The target is ATP synthase subunit delta from Alphaproteobacteria.

Target sequence: MLSNKSSHKIETAKRYAKALLLSCNNSSDVQKAKKDFDDFIKTFNKLEELKFFFQTPLINPIKKKKILIEILNKIKLCEIFSNFLITLANNGKLFLLKNIFIEFNNLLDEKNGVLEVSITTIDSIEKTTQKRIQSSLEKTLNCKIKLKEIIDTSIIGGIILKVNSIMIDNSIKNKLQDYNFNERLN

Starting binder sequence: DDDDDDFENSEEFKEMRREFRSFLEELRKKNDNGDDDDDIDKLLAEFVEFLLYLLPNVFDKLR

Co-folded model of the target and the binder:
Amino acid sequence: MLSNKSSHKIETAKRYAKALLLSCNNSSDVQKAKKDFDDFIKTFNKLEELKFFFQTPLINPIKKKKILIEILNKIKLCEIFSNFLITLANNGKLFLLKNIFIEFNNLLDEKNGVLEVSITTIDSIEKTTQKRIQSSLEKTLNCKIKLKEIIDTSIIGGIILKVNSIMIDNSIKNKLQDYNFNERLN
Amino acid sequence: DDDDDDFENSEEFKEMRREFRSFLEELRKKNDNGDDDDDIDKLLAEFVEFLLYLLPNVFDKLR
Repeated sequence: MLSNKSSHKIETAKRYAKALLLSCNNSSDVQKAKKDFDDFIKTFNKLEELKFFFQTPLINPIKKKKILIEILNKIKLCEIFSNFLITLANNGKLFLLKNIFIEFNNLLDEKNGVLEVSITTIDSIEKTTQKRIQSSLEKTLNCKIKLKEIIDTSIIGGIILKVNSIMIDNSIKNKLQDYNFNERLN
Repeated sequence: DDDDDDFENSEEFKEMRREFRSFLEELRKKNDNGDDDDDIDKLLAEFVEFLLYLLPNVFDKLR
């Protein structure tokens, strides 16, 4: 039961992240929204009062929306992101802001052809070797790679590669299907 | 930026919950101490004024 609530929050955050991306009409809109979201999250993480305001259940949604509008009048955000925050307030979902940020960046990574690849090894890999692996994977997969290192001393030698297969459109799915190696490395 | 990179998933969540409970306890003390809705509304208004003062300064600095 409790795991269902956590899965529900992630799915809800994915839906709002998709909605934000779909409200962007071109790459310029996406860049503006991403920059403002990045800037807002920096403030969110530094300012405990803002974090509390977004996450507290003690302020009813009507009051939260009014206060949010005052916040938006004090800081200049692009219209797309401002309207998105107001939508979250209307739906009582401001508490999901950080989850939505994570999913939005995942969507942008997939749209831009960035794949997260986990490398599991017995020991830490030297930085120069990591860069060589990243460059080789980017060349082979014809896309940008975000490497994540996992150290697991229980494996029997070698390297385990896991590829993030969460995709938003068919072109990304088709690239993964064309290579046909990612799911077998799980 | 640097200050926020070290948040653990569960510990960060637990700390945030403690902060909410501390604020809730202050609200409840004010509610118990006298006029209920007016005292709580005044405390929230003071909180909002403080937030609206801090927010533009922090946002512009980090931007």

All structures and effects described here come from computational predictions, evaluated at the binding interface, rather than from measurements.

## Mutant 1: the C-terminal end

The binder receives L54->A and L62->A in helix 3 and R63->E at its tail. On the target, L54 contacts L47, L62 lies against K42 and K46, and R63 touches D39 and hydrogen-bonds to the K76 backbone.

The combination is predicted to impair binding, so the starting design remains the parent sequence. The mutant cannot be placed reliably on the target. Plausibly, the alanines remove useful packing or the glutamate repels target D39.

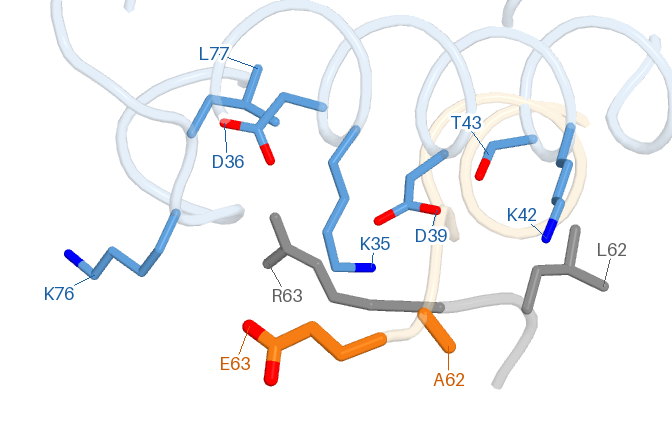
Binder L62->A and R63->E, overlaid on the earlier pose near target D39, K42 and K76, with old side chains gray, new ones orange and target residues blue. Only one of the repeated predictions is pictured each time, with dashes for its possible hydrogen bonds; only those that persist from model to model count as bonds in the text.

## Mutant 2: position 27

L27->Y replaces a helix 2 leucine that has no consistent contact with the target. Predicted affinity is essentially unchanged, and the parent sequence stays. The mutant's placement is uncertain, so the tyrosine's contacts cannot be judged.

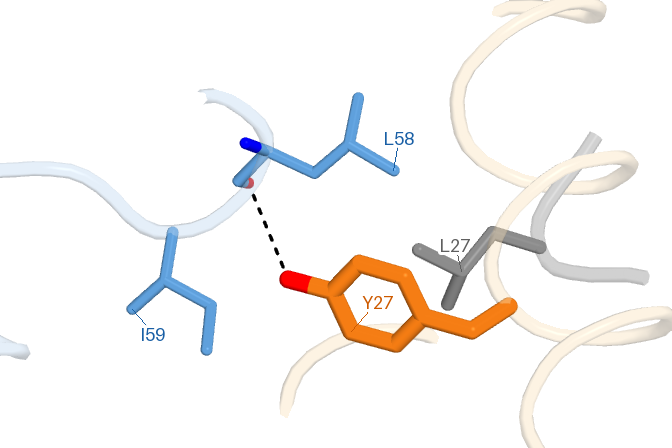
Binder L27->Y near target L58 and I59.

## Mutant 3: position 4

D4->V removes a helix 1 charge that does not engage the target. The substitution is predicted to be harmless, but is not kept. The valine also finds no partner. The binder shifts, gaining salt bridges to target K46 and E49 and losing contact with target Q55, without net benefit.

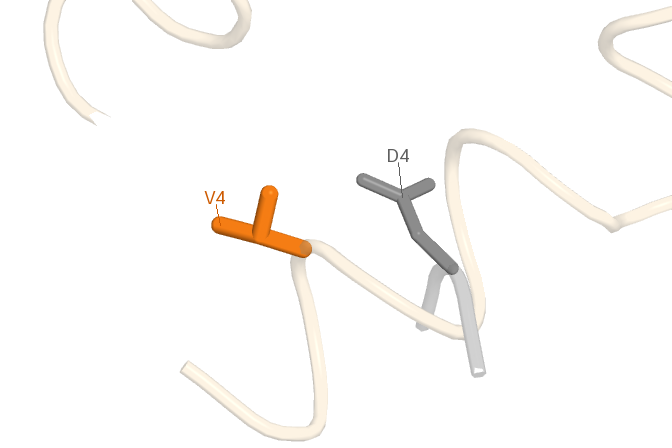
Binder D4->V, with the old binder overlaid on the new pose and no target residue close enough to draw.

## Mutant 4: positions 27 and 54

L27->Y returns alongside L54->I. Of the two original leucines, only L54 touches the target, at L47. The pair is predicted to stabilize the complex, and this mutant becomes the parent sequence.

The binder repositions, with Y27 against target F52 and L58, and I54 reaching target L47 and E49. Binder R17 gains a salt bridge to target E49. Because L27->Y alone is neutral, the branched isoleucine appears to matter, either by itself or by helping the tyrosine settle.

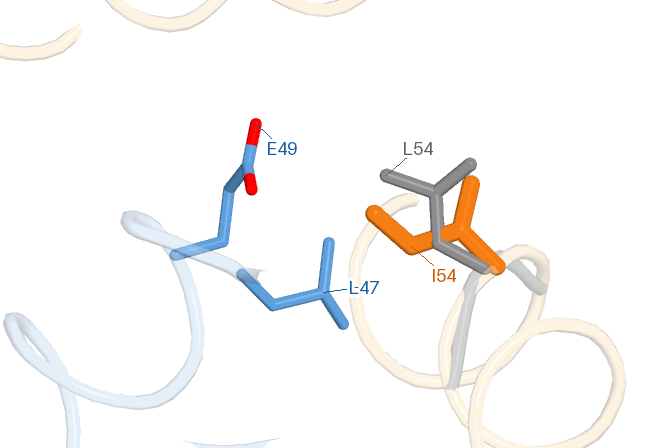
Binder L54->I beside target L47 and E49.

## Mutant 5: position 56

P56->E replaces a helix 3 proline that rests against target K74. Predicted affinity falls, and the proline stays. Glutamate might be expected to suit both a helix and a neighboring lysine, and no dependable model of the complex emerges to explain the loss.

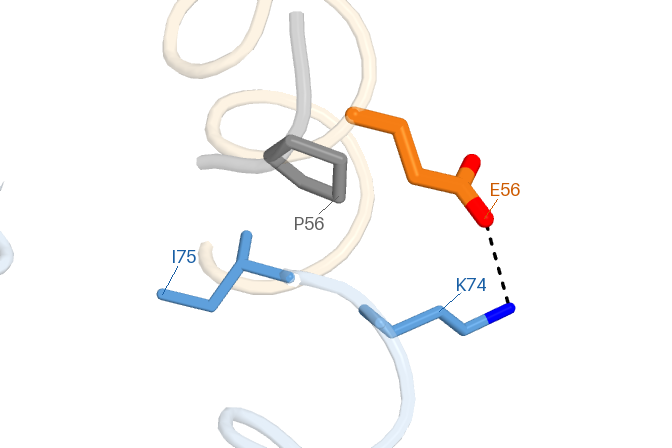
Binder P56->E near target K74 and I75.

## Mutant 6: positions 26, 52 and 55

This mutant combines E26->D in helix 2 with L52->V and L55->T in helix 3. E26 lies outside the interface, L52 contacts target E70, I71 and K74, and L55 contacts target L47, L50 and I71.

The set is predicted to improve binding and is carried forward. V52 retains target E70 and K74, T55 keeps the leucine's partners, and D26 remains unengaged. Binder P56 now reaches target I75. Smaller side chains may seat helix 3 more comfortably, although no substitution is tested separately.

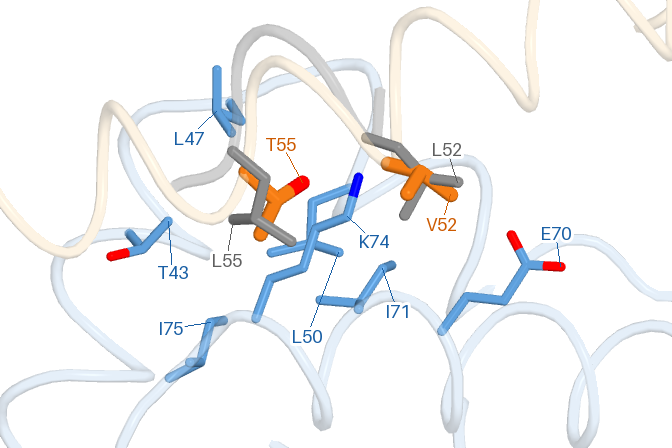
Binder L55->T and L52->V facing target L47, L50, E70, I71 and K74.

## Mutant 7: all three helices

The substitutions are E8->M in helix 1, N31->L in helix 2, and P56->E and K61->L in helix 3. Only P56 has steady target partners, K74 and I75. Predicted affinity rises, and all four enter the parent sequence.

L31 meets target L58, M8 grazes target K46 and L47, E56 stays against target K74, and L61 has no partner. Binder R17 and R21 form salt bridges to target E49 and E48, respectively. Since P56->E alone is predicted to be harmful in mutant 5, the added nonpolar contacts may outweigh its cost, or the altered background may remove it.

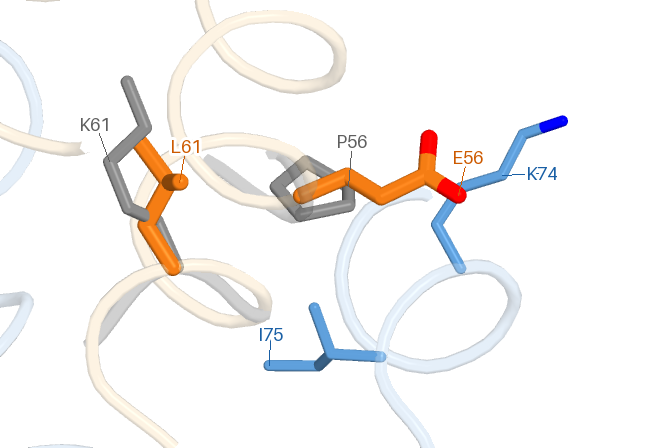
Binder P56->E and K61->L, shown with target K74 and I75.

## Mutant 8: positions 17, 24, 44 and 47

Helix 2 receives R17->A and L24->I, and helix 3 receives L44->A and F47->W. On the target, R17 pairs with E49 and hydrogen-bonds to the K46 backbone, L24 touches F52, L44 covers I59, K63 and I67, and F47 meets F53.

These changes are predicted to destabilize the complex and are discarded. I24 still touches target F52, but A17 hardly reaches target E49, and A44 and W47 lose contact. Lost charge pairing and hydrophobic packing are likely causes, and the larger ring supplies no replacement.

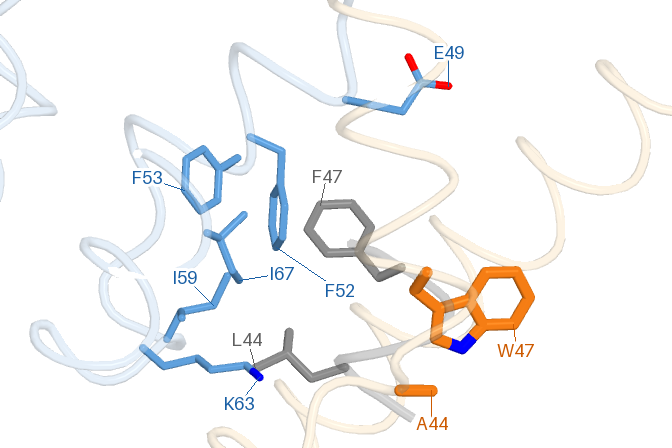
Binder F47->W and L44->A opposite target F52, F53, I59 and I67.

## Mutant 9: positions 20, 48, 55 and 62

F20->R in helix 2 accompanies V48->K, T55->Y and L62->D in helix 3. F20 lies against target E49 and F52, V48 against target I67, T55 against target I71, and L62 against target K42 and K46.

Predicted affinity falls sharply, and the parent sequence is retained. No reliable binding arrangement is found. Three nonpolar contact residues become charged, which probably makes them costly to bury, and tyrosine may crowd position 55. Their separate effects are unknown.

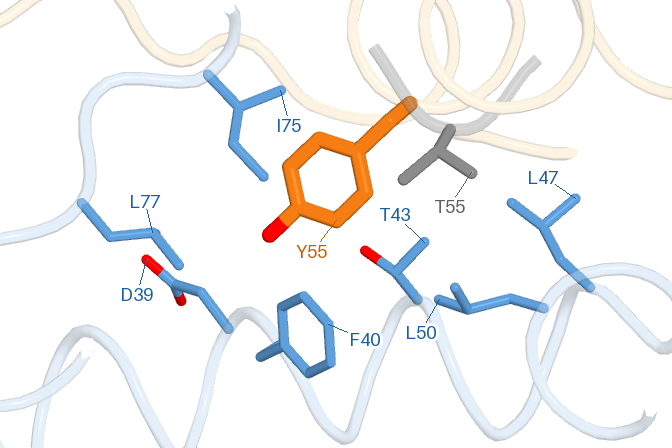
Binder T55->Y among target F40, T43, L47, L50 and I75.

## Mutant 10: position 24

L24->K alters a helix 2 residue that touches target F52. The substitution is predicted to be helpful and is kept. Lysine preserves that contact, presumably through its hydrocarbon stem, while binder R17 gains a salt bridge to target E48 and binder F20 also reaches that glutamate. The added positive charge may suit the acidic patch formed by target E48 and E49.

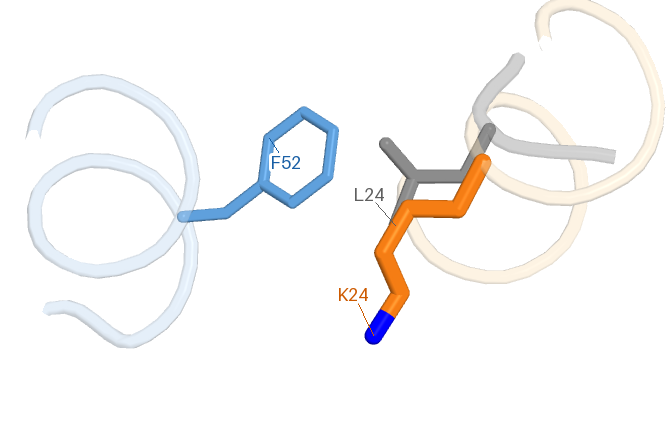
Binder L24->K beside target F52.

## Mutant 11: positions 21, 30 and 62

Here R21->Y and K30->A in helix 2 join L62->Q in helix 3. R21 forms a salt bridge with target E48, K30 has no target partner, and L62 contacts target K42 and K46.

Together they are predicted to stabilize the complex, giving a new parent sequence. Y21 lies against target E48 and hydrogen-bonds to it. Q62 hydrogen-bonds to target T43 and the D39 backbone, and binder R63 gains salt bridges to target D36 and D39. These polar contacts may explain the gain, but no single substitution can be credited.

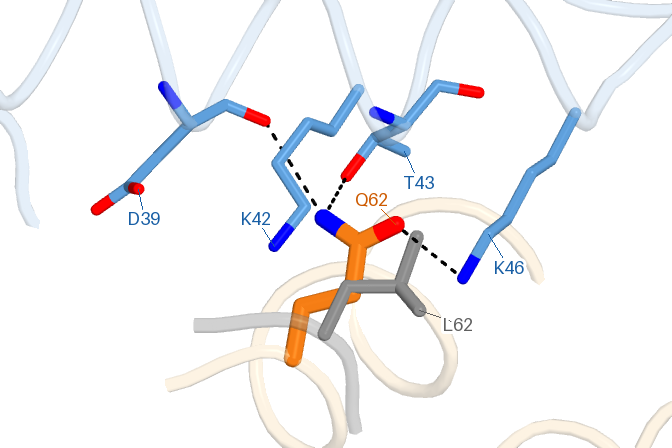
Binder L62->Q near target D39, K42, T43 and K46.

## Mutant 12: position 50

F50->D replaces a helix 3 phenylalanine that only brushes target E49. It is predicted to improve binding and is adopted. D50 makes no lasting target contact, while binder F47 trades target F53 for E49. The ring seems dispensable, but the contacts do not explain the improvement.

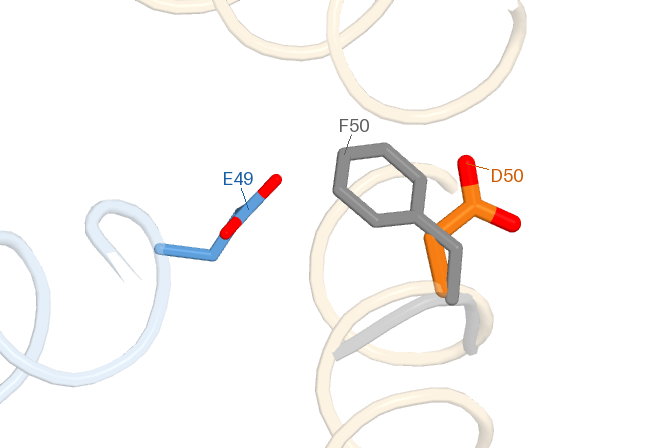
Binder F50->D near target E49.

## Mutant 13: position 62

Q62->L restores the original leucine where glutamine now lies against target K42 and K46. Predicted affinity holds steady, and the parent sequence keeps Q62. Leucine touches the same lysines, although binder R63 loses its salt bridge to target D36. Either side chain appears long enough to pack here, suggesting that glutamine's hydrogen bonding is not essential.

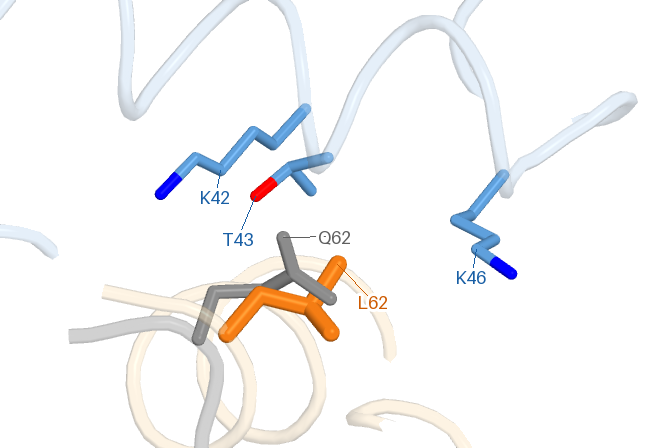
Binder Q62->L beside target K42, T43 and K46.

## Mutant 14: positions 21 and 28

Y21->Q and R28->A both fall in helix 2. Y21 packs against and hydrogen-bonds to target E48, while R28 skims target L58. The pair is predicted to be harmless and is not carried forward. Q21 preserves the hydrogen bond, and A28 remains marginal. A hydrogen-bond donor may therefore matter more than a ring at position 21.

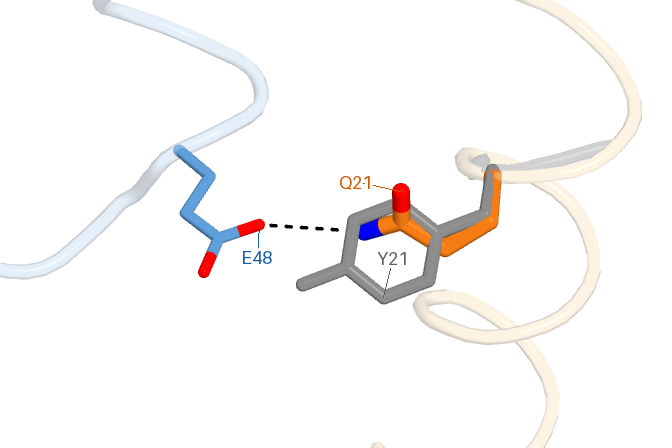
Binder Y21->Q beside target E48.

## Mutant 15: positions 21, 47, 56 and 59

Y21->L in helix 2 is combined with F47->L, E56->D and F59->Y in helix 3. On the target, Y21 hydrogen-bonds to E48, F47 contacts E49 and F52, E56 touches K74, and F59 nestles among D39, F40, T43, I75 and L77.

The mutant is predicted to impair binding and is set aside. D56 and Y59 keep their partners, but L21 disengages and L47 scarcely reaches target F52. Binder R63 also loses its salt bridges. Any of these losses could contribute, and a cost from burying the Y59 hydroxyl cannot be excluded.

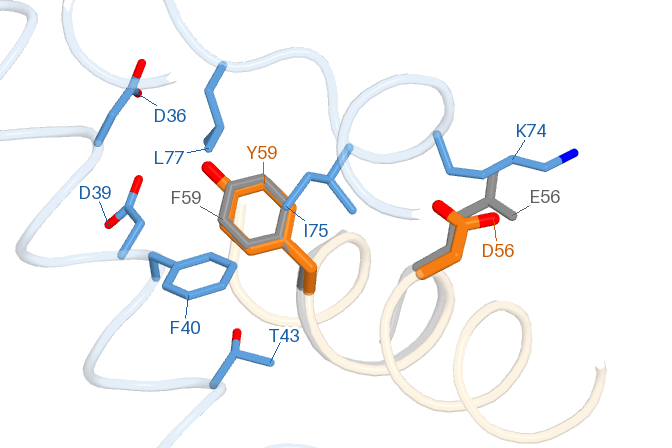
Binder F59->Y and E56->D near target D39, F40, T43, K74, I75 and L77.

## Mutant 16: positions 2, 3, 9 and 32

D2->A, D3->A and N9->S alter the N-terminal loop and helix 1, and D32->R alters helix 2. None of the original residues consistently touches the target. Predicted affinity is about the same, and the parent sequence stands. The replacements also stay out of the interface, which probably explains why so large a change in charge matters little.

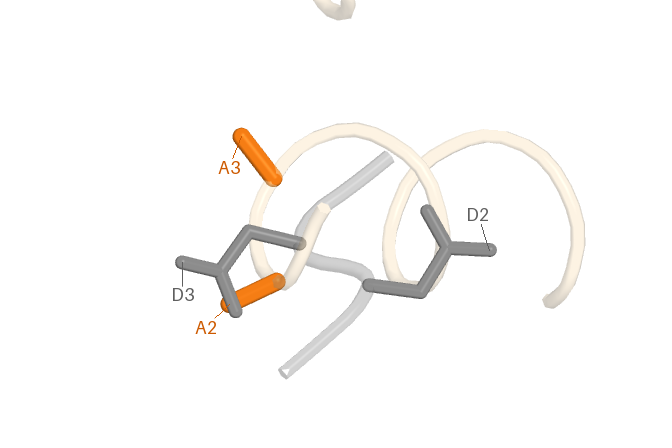
Binder D2->A and D3->A, with the old binder overlaid on the new pose and no target residue near enough to show.

## The resulting design

The best design is mutant 12, which accumulates the substitutions of mutants 4, 6, 7, 10, 11 and 12. Its interface is modelled with confidence, and it is predicted to bind far better than the starting design.

Final binder sequence: DDDDDDFMNSEEFKEMRREFYSFKEDYRKALDNGDDDDDIDKLLAEFVEDLVYITENVFDLQR

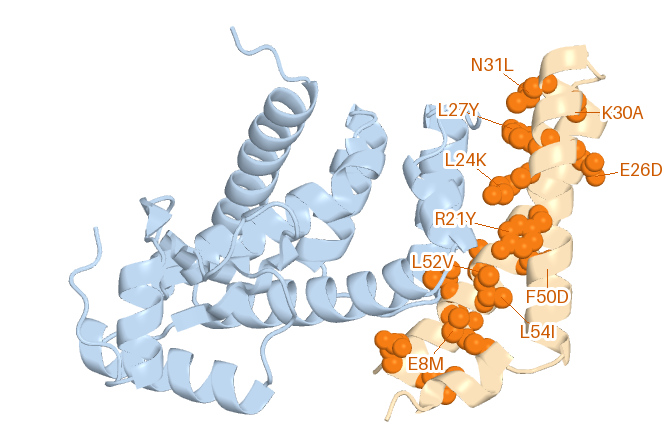
The whole final complex, with the target pale blue, the binder pale orange and side chains that differ from the start as orange spheres.

## What the predictions favor

The predictions favor a largely nonpolar face on binder helix 3. L44 and V48 cover the target's I59 and I67 patch, F47 and L51 cover its F52 and F53 region, I54 and V58 meet its L47, and F59 sits among its F40, I75 and L77. The modest side chains of V52 and T55 are compatible with this face. Helix 2 extends it, with F20, F23 and K24 against target F52, and Y27 and L31 against target L58.

Around this core, the favored designs offer positive charges or hydrogen-bond donors to the target's acids. Binder R17 and a tyrosine or glutamine at 21 serve target E48 and E49, while binder R63 pairs with target D36 and D39. Lysine is preferred over leucine at binder position 24, and aspartate over phenylalanine at 50. Position 62 accepts leucine or glutamine.

The changes to avoid are inferred mostly from combined substitutions. They include trimming binder positions 17, 44, 54 or 62 to alanine, placing charges at 20 or 48, making 62 or 63 acidic, putting a bulky ring at 55, replacing F47, and removing the donor at 21.